The surface this antibody covers is mostly helix: two helical stretches and an adjoining loop, where a patch of leucines lies among charged side chains. It belongs to the protein component of ribonuclease P from Actinomycetes, and the binder is an antibody Fv, a pair of heavy and light variable domains.

Target sequence: MPGESTPPTRAGFVVSKAVGGAVVRNKVKRRLRHLMRERVALLSPGSLVVVRALPGAGDADHAQLARDLDAALERLLGGGAR

Starting binder: VH: QVQLQESGPGLVKPSETLSLTCTVSGFSLKNFAIHWVRQAPGKGLEWLGVISGYGSTTYNTPFTSRLTISVDTSKNQFSLKLSSVTAADTAVYYCARVAFRYNIHWGQGTLVTVSS VL: EIVLTQSPDFQSVTPKEKVTITCRASQSDDLDFHWYQQKPDQSPKLLIKHANTLASGIPSRFSGSGSGTDFTLTINSLEAEDAATYYCQQSYGGVWTFGQGTKLEIK

This is the structural model for those sequences.
């Protein structure tokens, strides 16, 4: 079954201790996971994407994280000269 | 500029299959999804399903037995088939393309009437 | 299954007044939330994305707020051209749900 053998897109998250304590880091990780859920359908099947959160991510609101994530994904995938 | 245009028969008889095409022109990236939404006269918006540029589909639960969404990415052409239609399927049918940054473009919609 | 309930269903308002439309989700998921405007015989038009981000080309009199299960669209100084039906919409993993709509008339 071709469609059933295609692995799903996966996302990993790296949130350094510079972002904050464990509670803050877990909150940031949860928010990024939710944001990526909306975007995995736009990625090629079977891809692995790792998202690294920088200091300051603990203070960003939903829209700001969404904008930053989209910009990073577009740089990764868009490459200008496709 | 991205443009979407729905096309279809306008009139479909009960129990037959409704077939629509959404043609996407302009900027074409594979990192997008096409959503199908319908709106019965005087009613609200109803989501039908989605297909990615890579062909992965998800259907709204009430439609899983009747709805097929497909793509020909070489033509940027997306198709919707809804089988066993009734008068309740009379609606304006829209396609909408979503890309990163929630960059969304809607087609103009096409009315499909189910009538004897 | 997520249900979005808008309030009010209908409102008739005087130009230049402030209008608030609410949308309540039946579940407290982390929802990606959007607002649309639709005029008769037209396609939906995106107003607000991600709960509070103004879409490109949309006048600044429109704003969005909210989190959790309660979301709000605000029009700060209503203009005659704002007469339309407004829909909230949530997205969860690419699956969409729309609110029932709020029809806004101008007196």
């Amino acid at each position: 079954m071709p469609g059933e053998s295609t692995p799903p897109t996966r996302a990993g998250f790296v949130v350094s201790k510079a972002v904050g304590g464990a509670v803050v880091r877990n909150k940031v990780k949860r928010r990024l996971r939710h944001l990526m859920r909306e975007r995995v359908a736009l990625l090629s099947p079977g891809s692995l994407v790792v998202v690294r959160a920088l200091p300051g991510a603990g203070d960003a609101d939903h829209a700001q994280l969404a904008r930053d994530l989209d910009a990073a994904l577009e740089r990764l995938l868009g490459g200008g000269a496709r | 500029q991205v443009q979407l245009q729905e096309s279809g028969p306008g009139l479909v008889k009960p129990s037959e299959t409704l077939s629509l095409t959404c043609t996407v022109s302009g900027f074409s990236l594979k990192n997008f999804a096409i959503h199908w939404v319908r709106q019965a006269p005087g009613k609200g918006l109803e989501w039908l399903g989605v297909i990615s540029g890579y062909g992965s589909t998800t259907y709204n639960t009430p439609f899983t037995s009747r709805l097929t969404i497909s793509v020909d990415t070489s033509k940027n052409q997306f198709s919707l088939k809804l089988s066993s239609v009734t008068a309740a399927d009379t609606a304006v049918y829209y396609c909408a393309r979503v890309a990163f940054r929630y960059n969304i473009h809607w087609g103009q919609g096409t009315l499909v009437t189910v009538s004897s | 299954e997520i249900v979005l309930t808008q309030s009010p269903d209908f409102q008739s308002v005087t130009p230049k007044e402030k209008v608030t439309i609410t949308c309540r989700a039946s579940q407290s998921d982390d929802l990606d939330f959007h607002w649309y405007q639709q005029k008769p015989d037209q396609s939906p038009k995106l107003l607000i994305k991600h709960a509070n981000t103004l879409a490109s080309g949309i006048p600044s009199r429109f704003s969005g707020s909210g989190s959790g299960t309660d979301f709000t669209l605000t029009i700060n100084s209503l203009e005659a051209e704002d007469a339309a039906t407004y829909y909230c919409q949530q997205s969860y993993g690419g699956v969409w749900t729309f609110g029932q709509g709020t029809k806004l008339e101008i007196k």

Binder residues carry H: for the heavy chain or L: for the light chain, and target residues have no prefix. Numbering runs sequentially along each chain. All structures and binding outcomes here are computed predictions, not measurements. Each trial makes swaps in the parent sequence, the best design so far, and they carry forward only where stated.

Trial 1 combines H:Ala33Met, H:Ser52Met and L:Asp32Arg. Engineered into the parent sequence, they are predicted to loosen binding greatly. In the parent, H:Ala33 grazes Leu42, H:Ser52 rests on Ala41, and L:Asp32 sits near the like charge of Glu38. Arginine looks like a natural partner for that glutamate, but all three swaps add bulk, perhaps more than fits. The variant cannot be placed reliably on the target, so that explanation remains a guess.

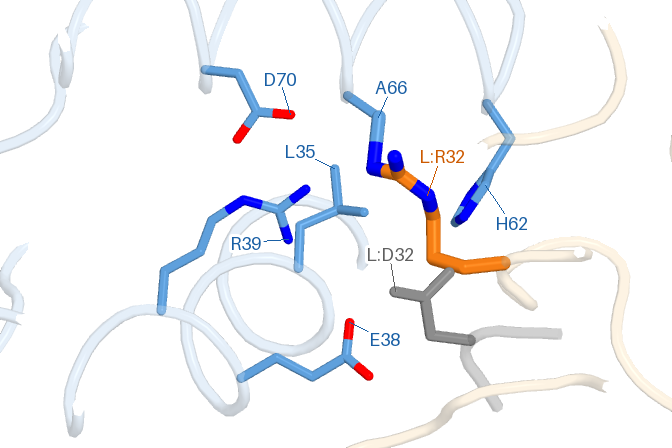
L:Asp32Arg, with the old side chain in gray, the new one in orange, and target residues including Glu38, Arg39 and His62 in blue. Throughout, dashed lines are the polar contacts of just the one model drawn; the description keeps to bonds found in a majority of the models.

Trial 2 pairs H:Ser56Gln with H:Arg101His. The predicted outcome is a more stable complex, and both swaps are kept. Glutamine reaches Pro45 in the target's loop, where the shorter serine has no lasting contact. In CDR-H3, histidine retains the backbone hydrogen bond to Asp70 and replaces arginine's salt bridge to Glu74 with a hydrogen bond. Either swap could account for the gain.

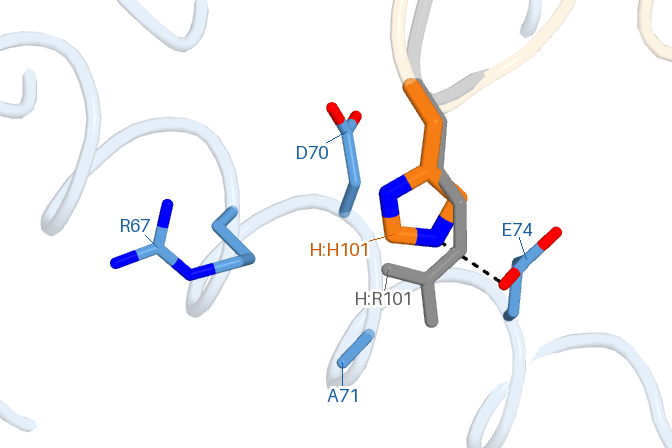
H:Arg101His beside Arg67, Asp70, Ala71 and Glu74.

In trial 3, the binder with H:Val98Tyr and L:Thr53Glu is expected to bind about as avidly as the parent sequence, which stays in place. Tyrosine lies against Glu38 and Leu42, where valine only brushes the leucine, and the new glutamate forms a salt bridge with Arg67. However, the backbones of L:Tyr92 and L:Gly93 lose their hydrogen bonds to Glu38, so gains and losses may cancel.

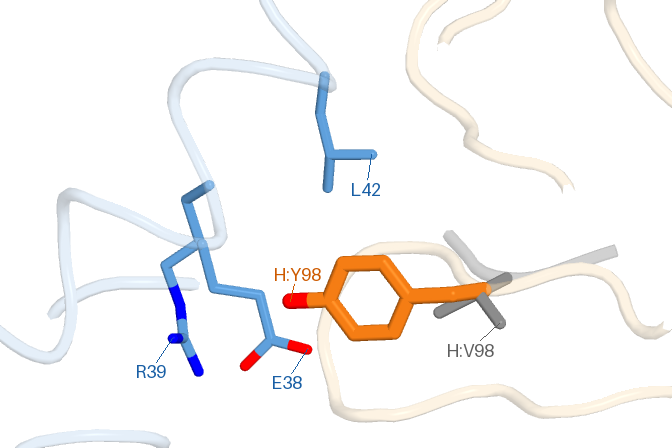
H:Val98Tyr beside Glu38, Arg39 and Leu42.

Trial 4 brings H:Phe100Leu, L:Leu31Tyr and L:Ala51Asp, which improve predicted affinity and join the parent sequence. H:Leu100 stays on the hydrophobic patch at Leu42 and Leu73, leaves Leu77 to H:Asn31, and forms a backbone-to-backbone hydrogen bond with Ala81. A smaller side chain may leave room for the target's C-terminal end to settle close by. L:Asp51 gains contact with His62, which L:Tyr31, like the leucine before it, only skims.

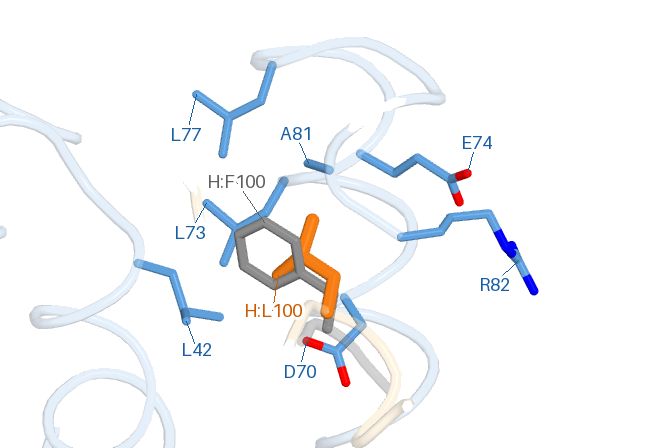
H:Phe100Leu among Leu42, Leu73, Leu77 and Ala81.

Trial 5 takes H:Val98Tyr, L:Asp32Pro and L:Thr53Glu. Built into the parent sequence, they tighten modelled binding, and all three carry forward. Tyrosine again covers Glu38 and Leu42, while glutamate turns threonine's hydrogen bond with Arg67 into a salt bridge. Proline rests on His62 and removes a negative charge near Glu38. That relief could explain the difference from trial 3, but the parent has also changed, so proline cannot take sole credit.

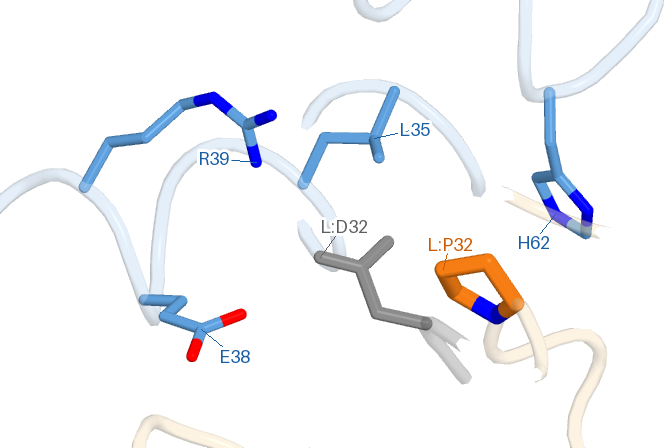
L:Asp32Pro near Leu35, Glu38, Arg39 and His62.

Trial 6 makes H:Leu100Phe, H:His101Ser and L:Asp51Ala. The computed outcome is a much less stable complex. Phenylalanine regains Leu77 but loses Ala81. Serine keeps the bonds to Asp70 and Glu74 but misses Arg82, which histidine engages in this parent, and alanine gives up the hydrogen bond to His62. The binder seems to slacken its hold on both the C-terminal end and His62.

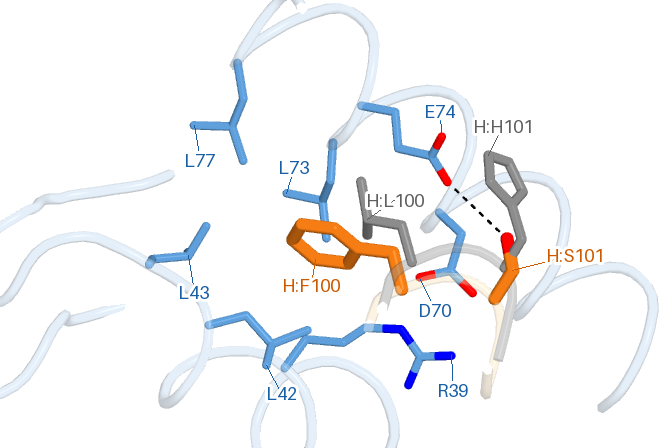
H:Leu100Phe and H:His101Ser with Leu42, Asp70, Glu74 and Leu77.

In trial 7, the binder with H:Tyr54Phe, L:Tyr31Gly and L:Asp51Ala is expected to bind far less avidly than the parent sequence. Phenylalanine covers Leu43, Ser44 and Pro45 just as tyrosine does, which makes the light-chain swaps the likelier cause. In the parent, L:Tyr31 now hydrogen bonds to His34 and Arg37, and glycine has no side chain to do so. Alanine again loses His62.

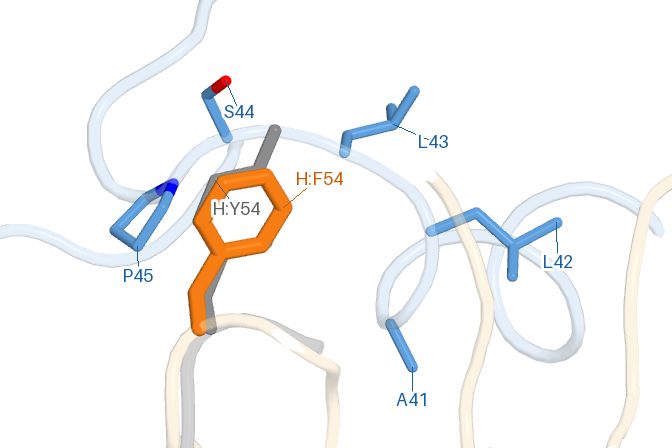
H:Tyr54Phe against Leu43, Ser44 and Pro45.

Trial 8 tries H:Tyr98Ile and H:Leu100Phe, which weaken predicted affinity. Isoleucine loses Glu38 and hardly reaches Leu42, much like the original valine. Phenylalanine again exchanges Ala81 for Leu77, and the hydrogen bond from H:Arg97 to the Arg82 backbone disappears. Wider contact with the leucines apparently does not repay these losses.

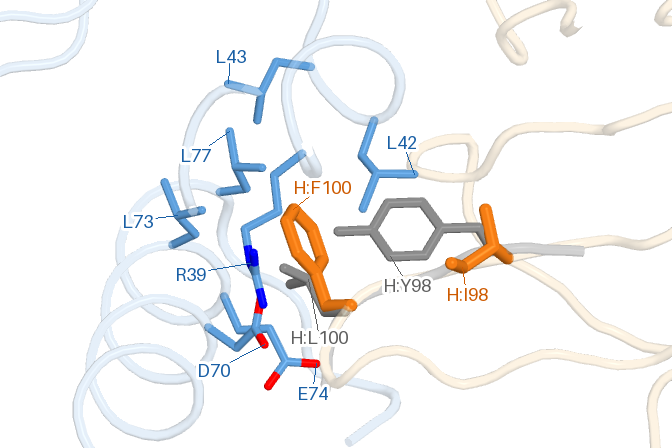
H:Leu100Phe and H:Tyr98Ile near Leu42, Leu43, Leu73 and Leu77.

Trial 9 puts L:Asn52Tyr and L:Glu53Gly into the parent sequence, where they are predicted to loosen binding sharply. The hydrogen bond from asparagine to Asp61 and the salt bridge from glutamate to Arg67 both vanish, and neither replacement finds a steady partner. CDR-L1 also loses hydrogen bonds to His34, suggesting that these polar CDR-L2 contacts help seat the neighboring loop.

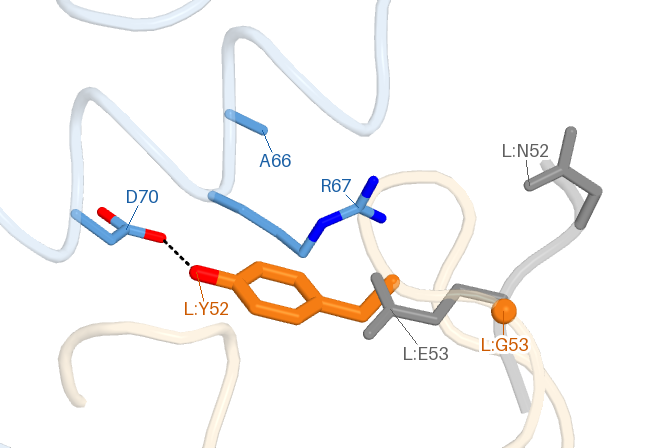
L:Asn52Tyr and L:Glu53Gly near Ala66, Arg67 and Asp70, with the old binder laid onto the new pose.

Trial 10 combines H:Tyr98Gln, H:Leu100Trp and L:His50Phe. The modelled complex comes out strongly destabilized. Glutamine still touches Leu42 and bonds to the Glu38 backbone, while tryptophan spreads over the leucines but loses Ala81. L:Phe50 keeps histidine's packing and adds Leu35, yet its nonpolar ring cannot hydrogen bond to Arg39. Extra hydrophobic surface seems a poor exchange for those specific bonds.

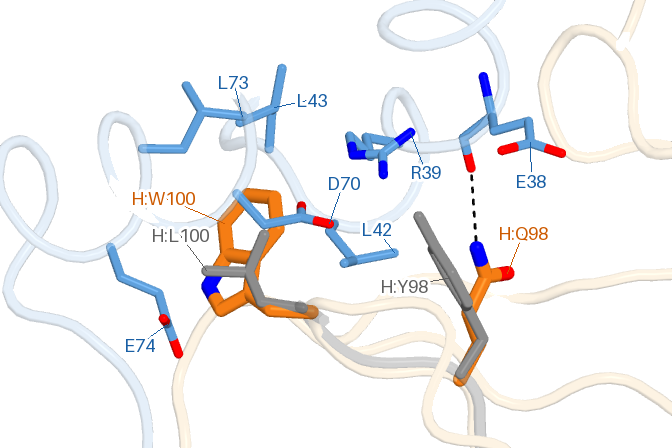
H:Leu100Trp and H:Tyr98Gln with Glu38, Arg39, Leu42 and Leu73.

In trial 11, the binder with H:Leu100Phe and H:His101Arg is expected to bind less avidly than the parent sequence. Both swaps restore starting residues, bringing back the Leu77 contact and the Glu74 salt bridge. The hydrogen bonds to Ala81 and Arg82 are lost, so holding the C-terminal end may be worth more than that charge pair.

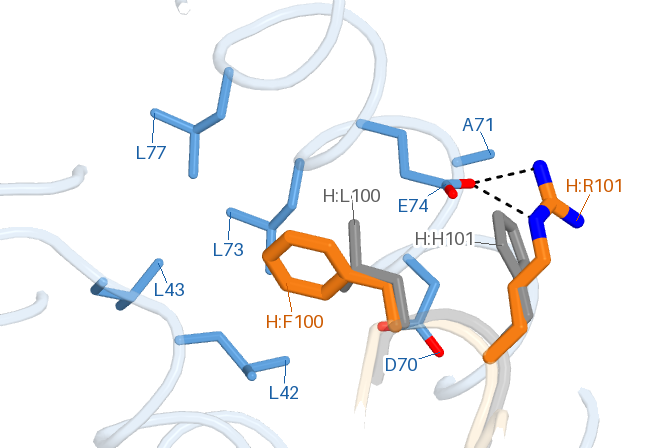
H:Leu100Phe and H:His101Arg beside Leu42, Asp70, Glu74 and Leu77.

Trial 12 introduces H:Gln56Ser, L:Tyr31Ile and L:Pro32Asp, which greatly weaken computed affinity. Serine falls short of Pro45, and isoleucine cannot supply tyrosine's hydrogen bonds to His34 and Arg37. L:Asp32 does bond to His62 and, through its backbone, to His34, but it returns a negative charge to the vicinity of Glu38. Each swap has a plausible cost, and their shares cannot be separated.

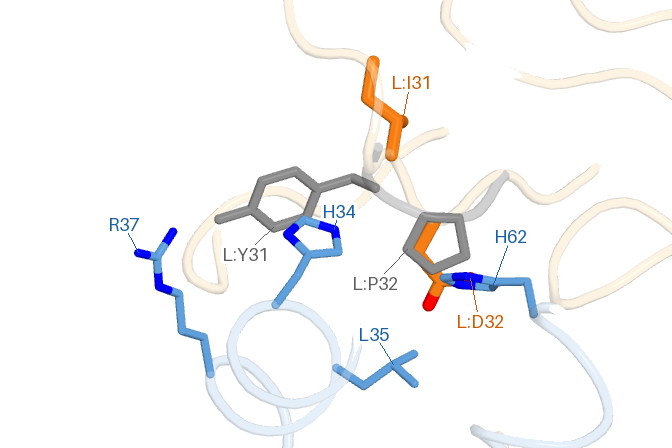
L:Pro32Asp and L:Tyr31Ile near His34, Leu35, Arg37 and His62.

Trial 13 makes L:Tyr31Leu, L:His50Leu and L:Glu53Tyr. Engineered into the parent sequence, they loosen predicted binding. All three still touch the target: L:Leu31 at His34, L:Leu50 at Ala63 and Ala66, and L:Tyr53 at Arg67. Missing are the hydrogen bonds to His34, Arg37 and Arg39 and the salt bridge to Arg67. Packing alone appears to serve this polar region less well.

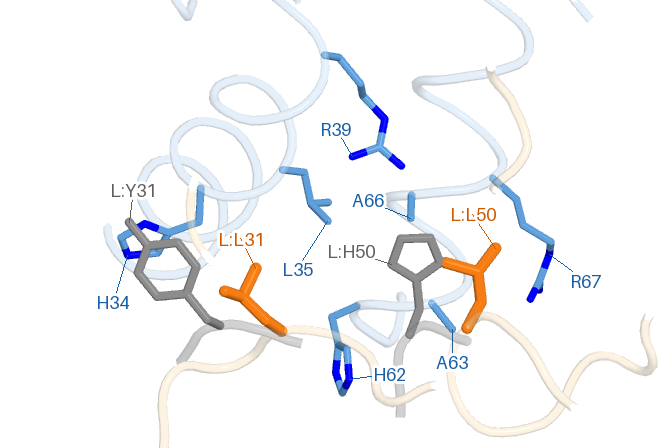
L:His50Leu and L:Tyr31Leu with His34, Arg39, Ala63 and Ala66.

Trial 14 pairs H:Phe32Tyr with L:Gly93Ser. The predicted outcome is a less stable complex. Tyrosine gains a hydrogen bond to the Gly80 backbone and leans on Ala81, while serine, like glycine, only grazes Arg37. Meanwhile, H:Asn31 loses its packing against Ala81, as does H:His101 against Arg82. Tyrosine may disturb its neighbors, but the contacts do not clearly explain the result.

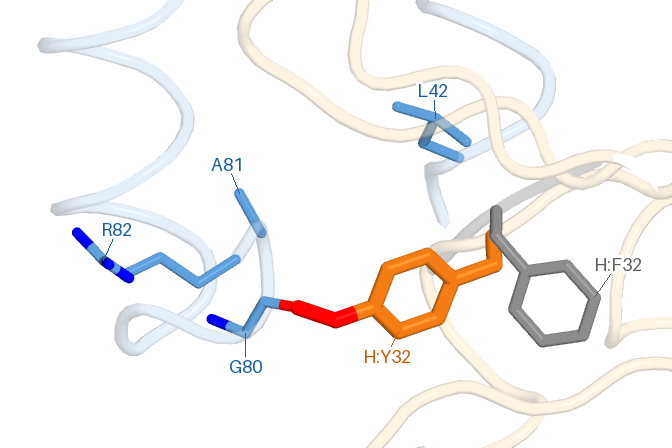
H:Phe32Tyr beside Leu42, Gly80, Ala81 and Arg82.

In trial 15, the binder with H:Tyr98Arg, H:His101Ser and L:Tyr92Asp is expected to bind less avidly than the parent sequence. New salt bridges link H:Arg98 to Glu38 and L:Asp92 to Arg37. But the arginine, unlike the neutral tyrosine, also brings positive charge close to Arg39, and serine lets go of Arg82. Where opposite charges are neighbors on a target, attracting one can mean repelling the other.

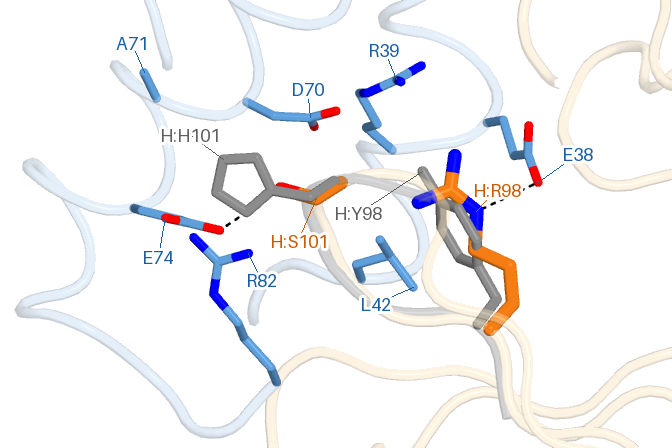
H:Tyr98Arg and H:His101Ser with Glu38, Arg39, Glu74 and Arg82.

Trial 16 brings H:Phe32Pro, H:Leu100Trp and L:Glu53Arg, which weaken predicted affinity by a wide margin. Tryptophan again forfeits Ala81, and arginine faces Arg67 with a like charge where glutamate offers a salt bridge. Position H:32 has little target contact either way, but proline may reshape its loop, since the adjacent H:Asn31 loses its hydrogen bond to the Leu42 backbone.

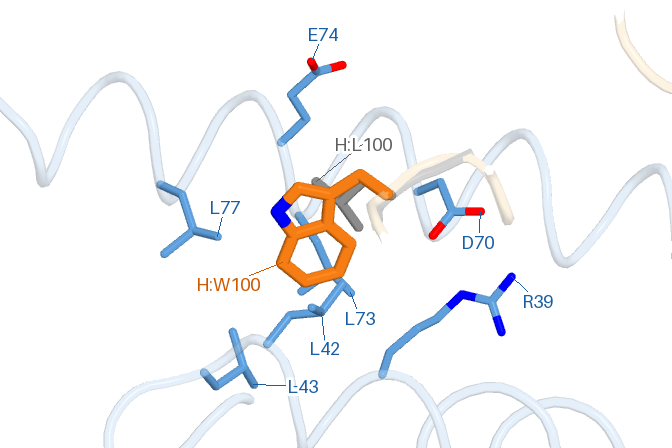
H:Leu100Trp among Arg39, Leu42, Leu43, Leu73 and Leu77.

Trial 17 builds H:Tyr98Ser, H:His101Ser and L:Glu53Thr into the parent sequence, and modelled binding becomes much looser. H:Ser98 loses the ring's packing against Glu38 and Leu42. H:Ser101 bonds to Arg82 this time but not to Glu74, and threonine cannot keep the Arg67 salt bridge. All three side chains are shorter, and probably cannot span the same gaps.

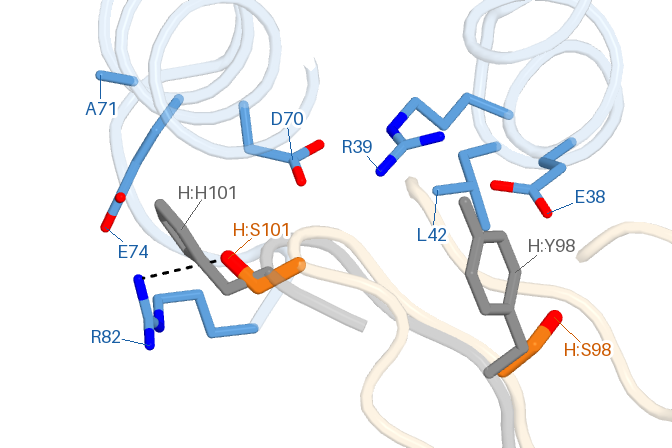
H:His101Ser and H:Tyr98Ser near Glu38, Leu42, Asp70, Glu74 and Arg82.

The best design overall is the one from trial 5, predicted to bind far better than the starting antibody and modelled with a confident interface. It carries H:Ser56Gln, H:Val98Tyr, H:Phe100Leu, H:Arg101His, L:Leu31Tyr, L:Asp32Pro, L:Ala51Asp and L:Thr53Glu.

Final binder: VH: QVQLQESGPGLVKPSETLSLTCTVSGFSLKNFAIHWVRQAPGKGLEWLGVISGYGQTTYNTPFTSRLTISVDTSKNQFSLKLSSVTAADTAVYYCARYALHYNIHWGQGTLVTVSS VL: EIVLTQSPDFQSVTPKEKVTITCRASQSDDYPFHWYQQKPDQSPKLLIKHDNELASGIPSRFSGSGSGTDFTLTINSLEAEDAATYYCQQSYGGVWTFGQGTKLEIK

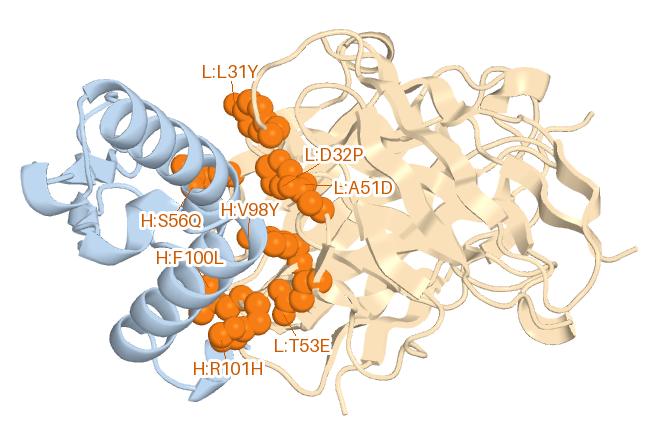
The final complex, with the target in pale blue, the binder in pale orange, and side chains that differ from the start as orange spheres.

What does this target want from a binder? Since the swaps always come in groups, the preferences at single positions are inferences. In CDR-H3, the predictions favor a neutral aromatic at H:98, with tyrosine lying across Glu38 and Leu42. At H:100 they favor a medium-sized hydrophobic residue, leucine, which covers Leu42 and Leu73 while its backbone meets Ala81. Histidine suits H:101, where it alone among the residues tried bonds to Glu74 and Arg82 at once. Alongside, H:Asn31 holds the Leu42 backbone, and a ring at H:54 and glutamine at H:56 cover the loop around Pro45.

On the light chain, the predictions favor mostly polar partners: tyrosine at L:31 for His34 and Arg37, histidine at L:50 for Arg39, aspartate at L:51 for His62, asparagine at L:52 for Asp61, and glutamate at L:53 for Arg67, with an uncharged proline at L:32. They disfavor large aromatics at H:100, short side chains at H:98 and H:101, like charges beside Glu38, Arg39 or Arg67, and swaps that trade the light chain's hydrogen bonds for packing alone.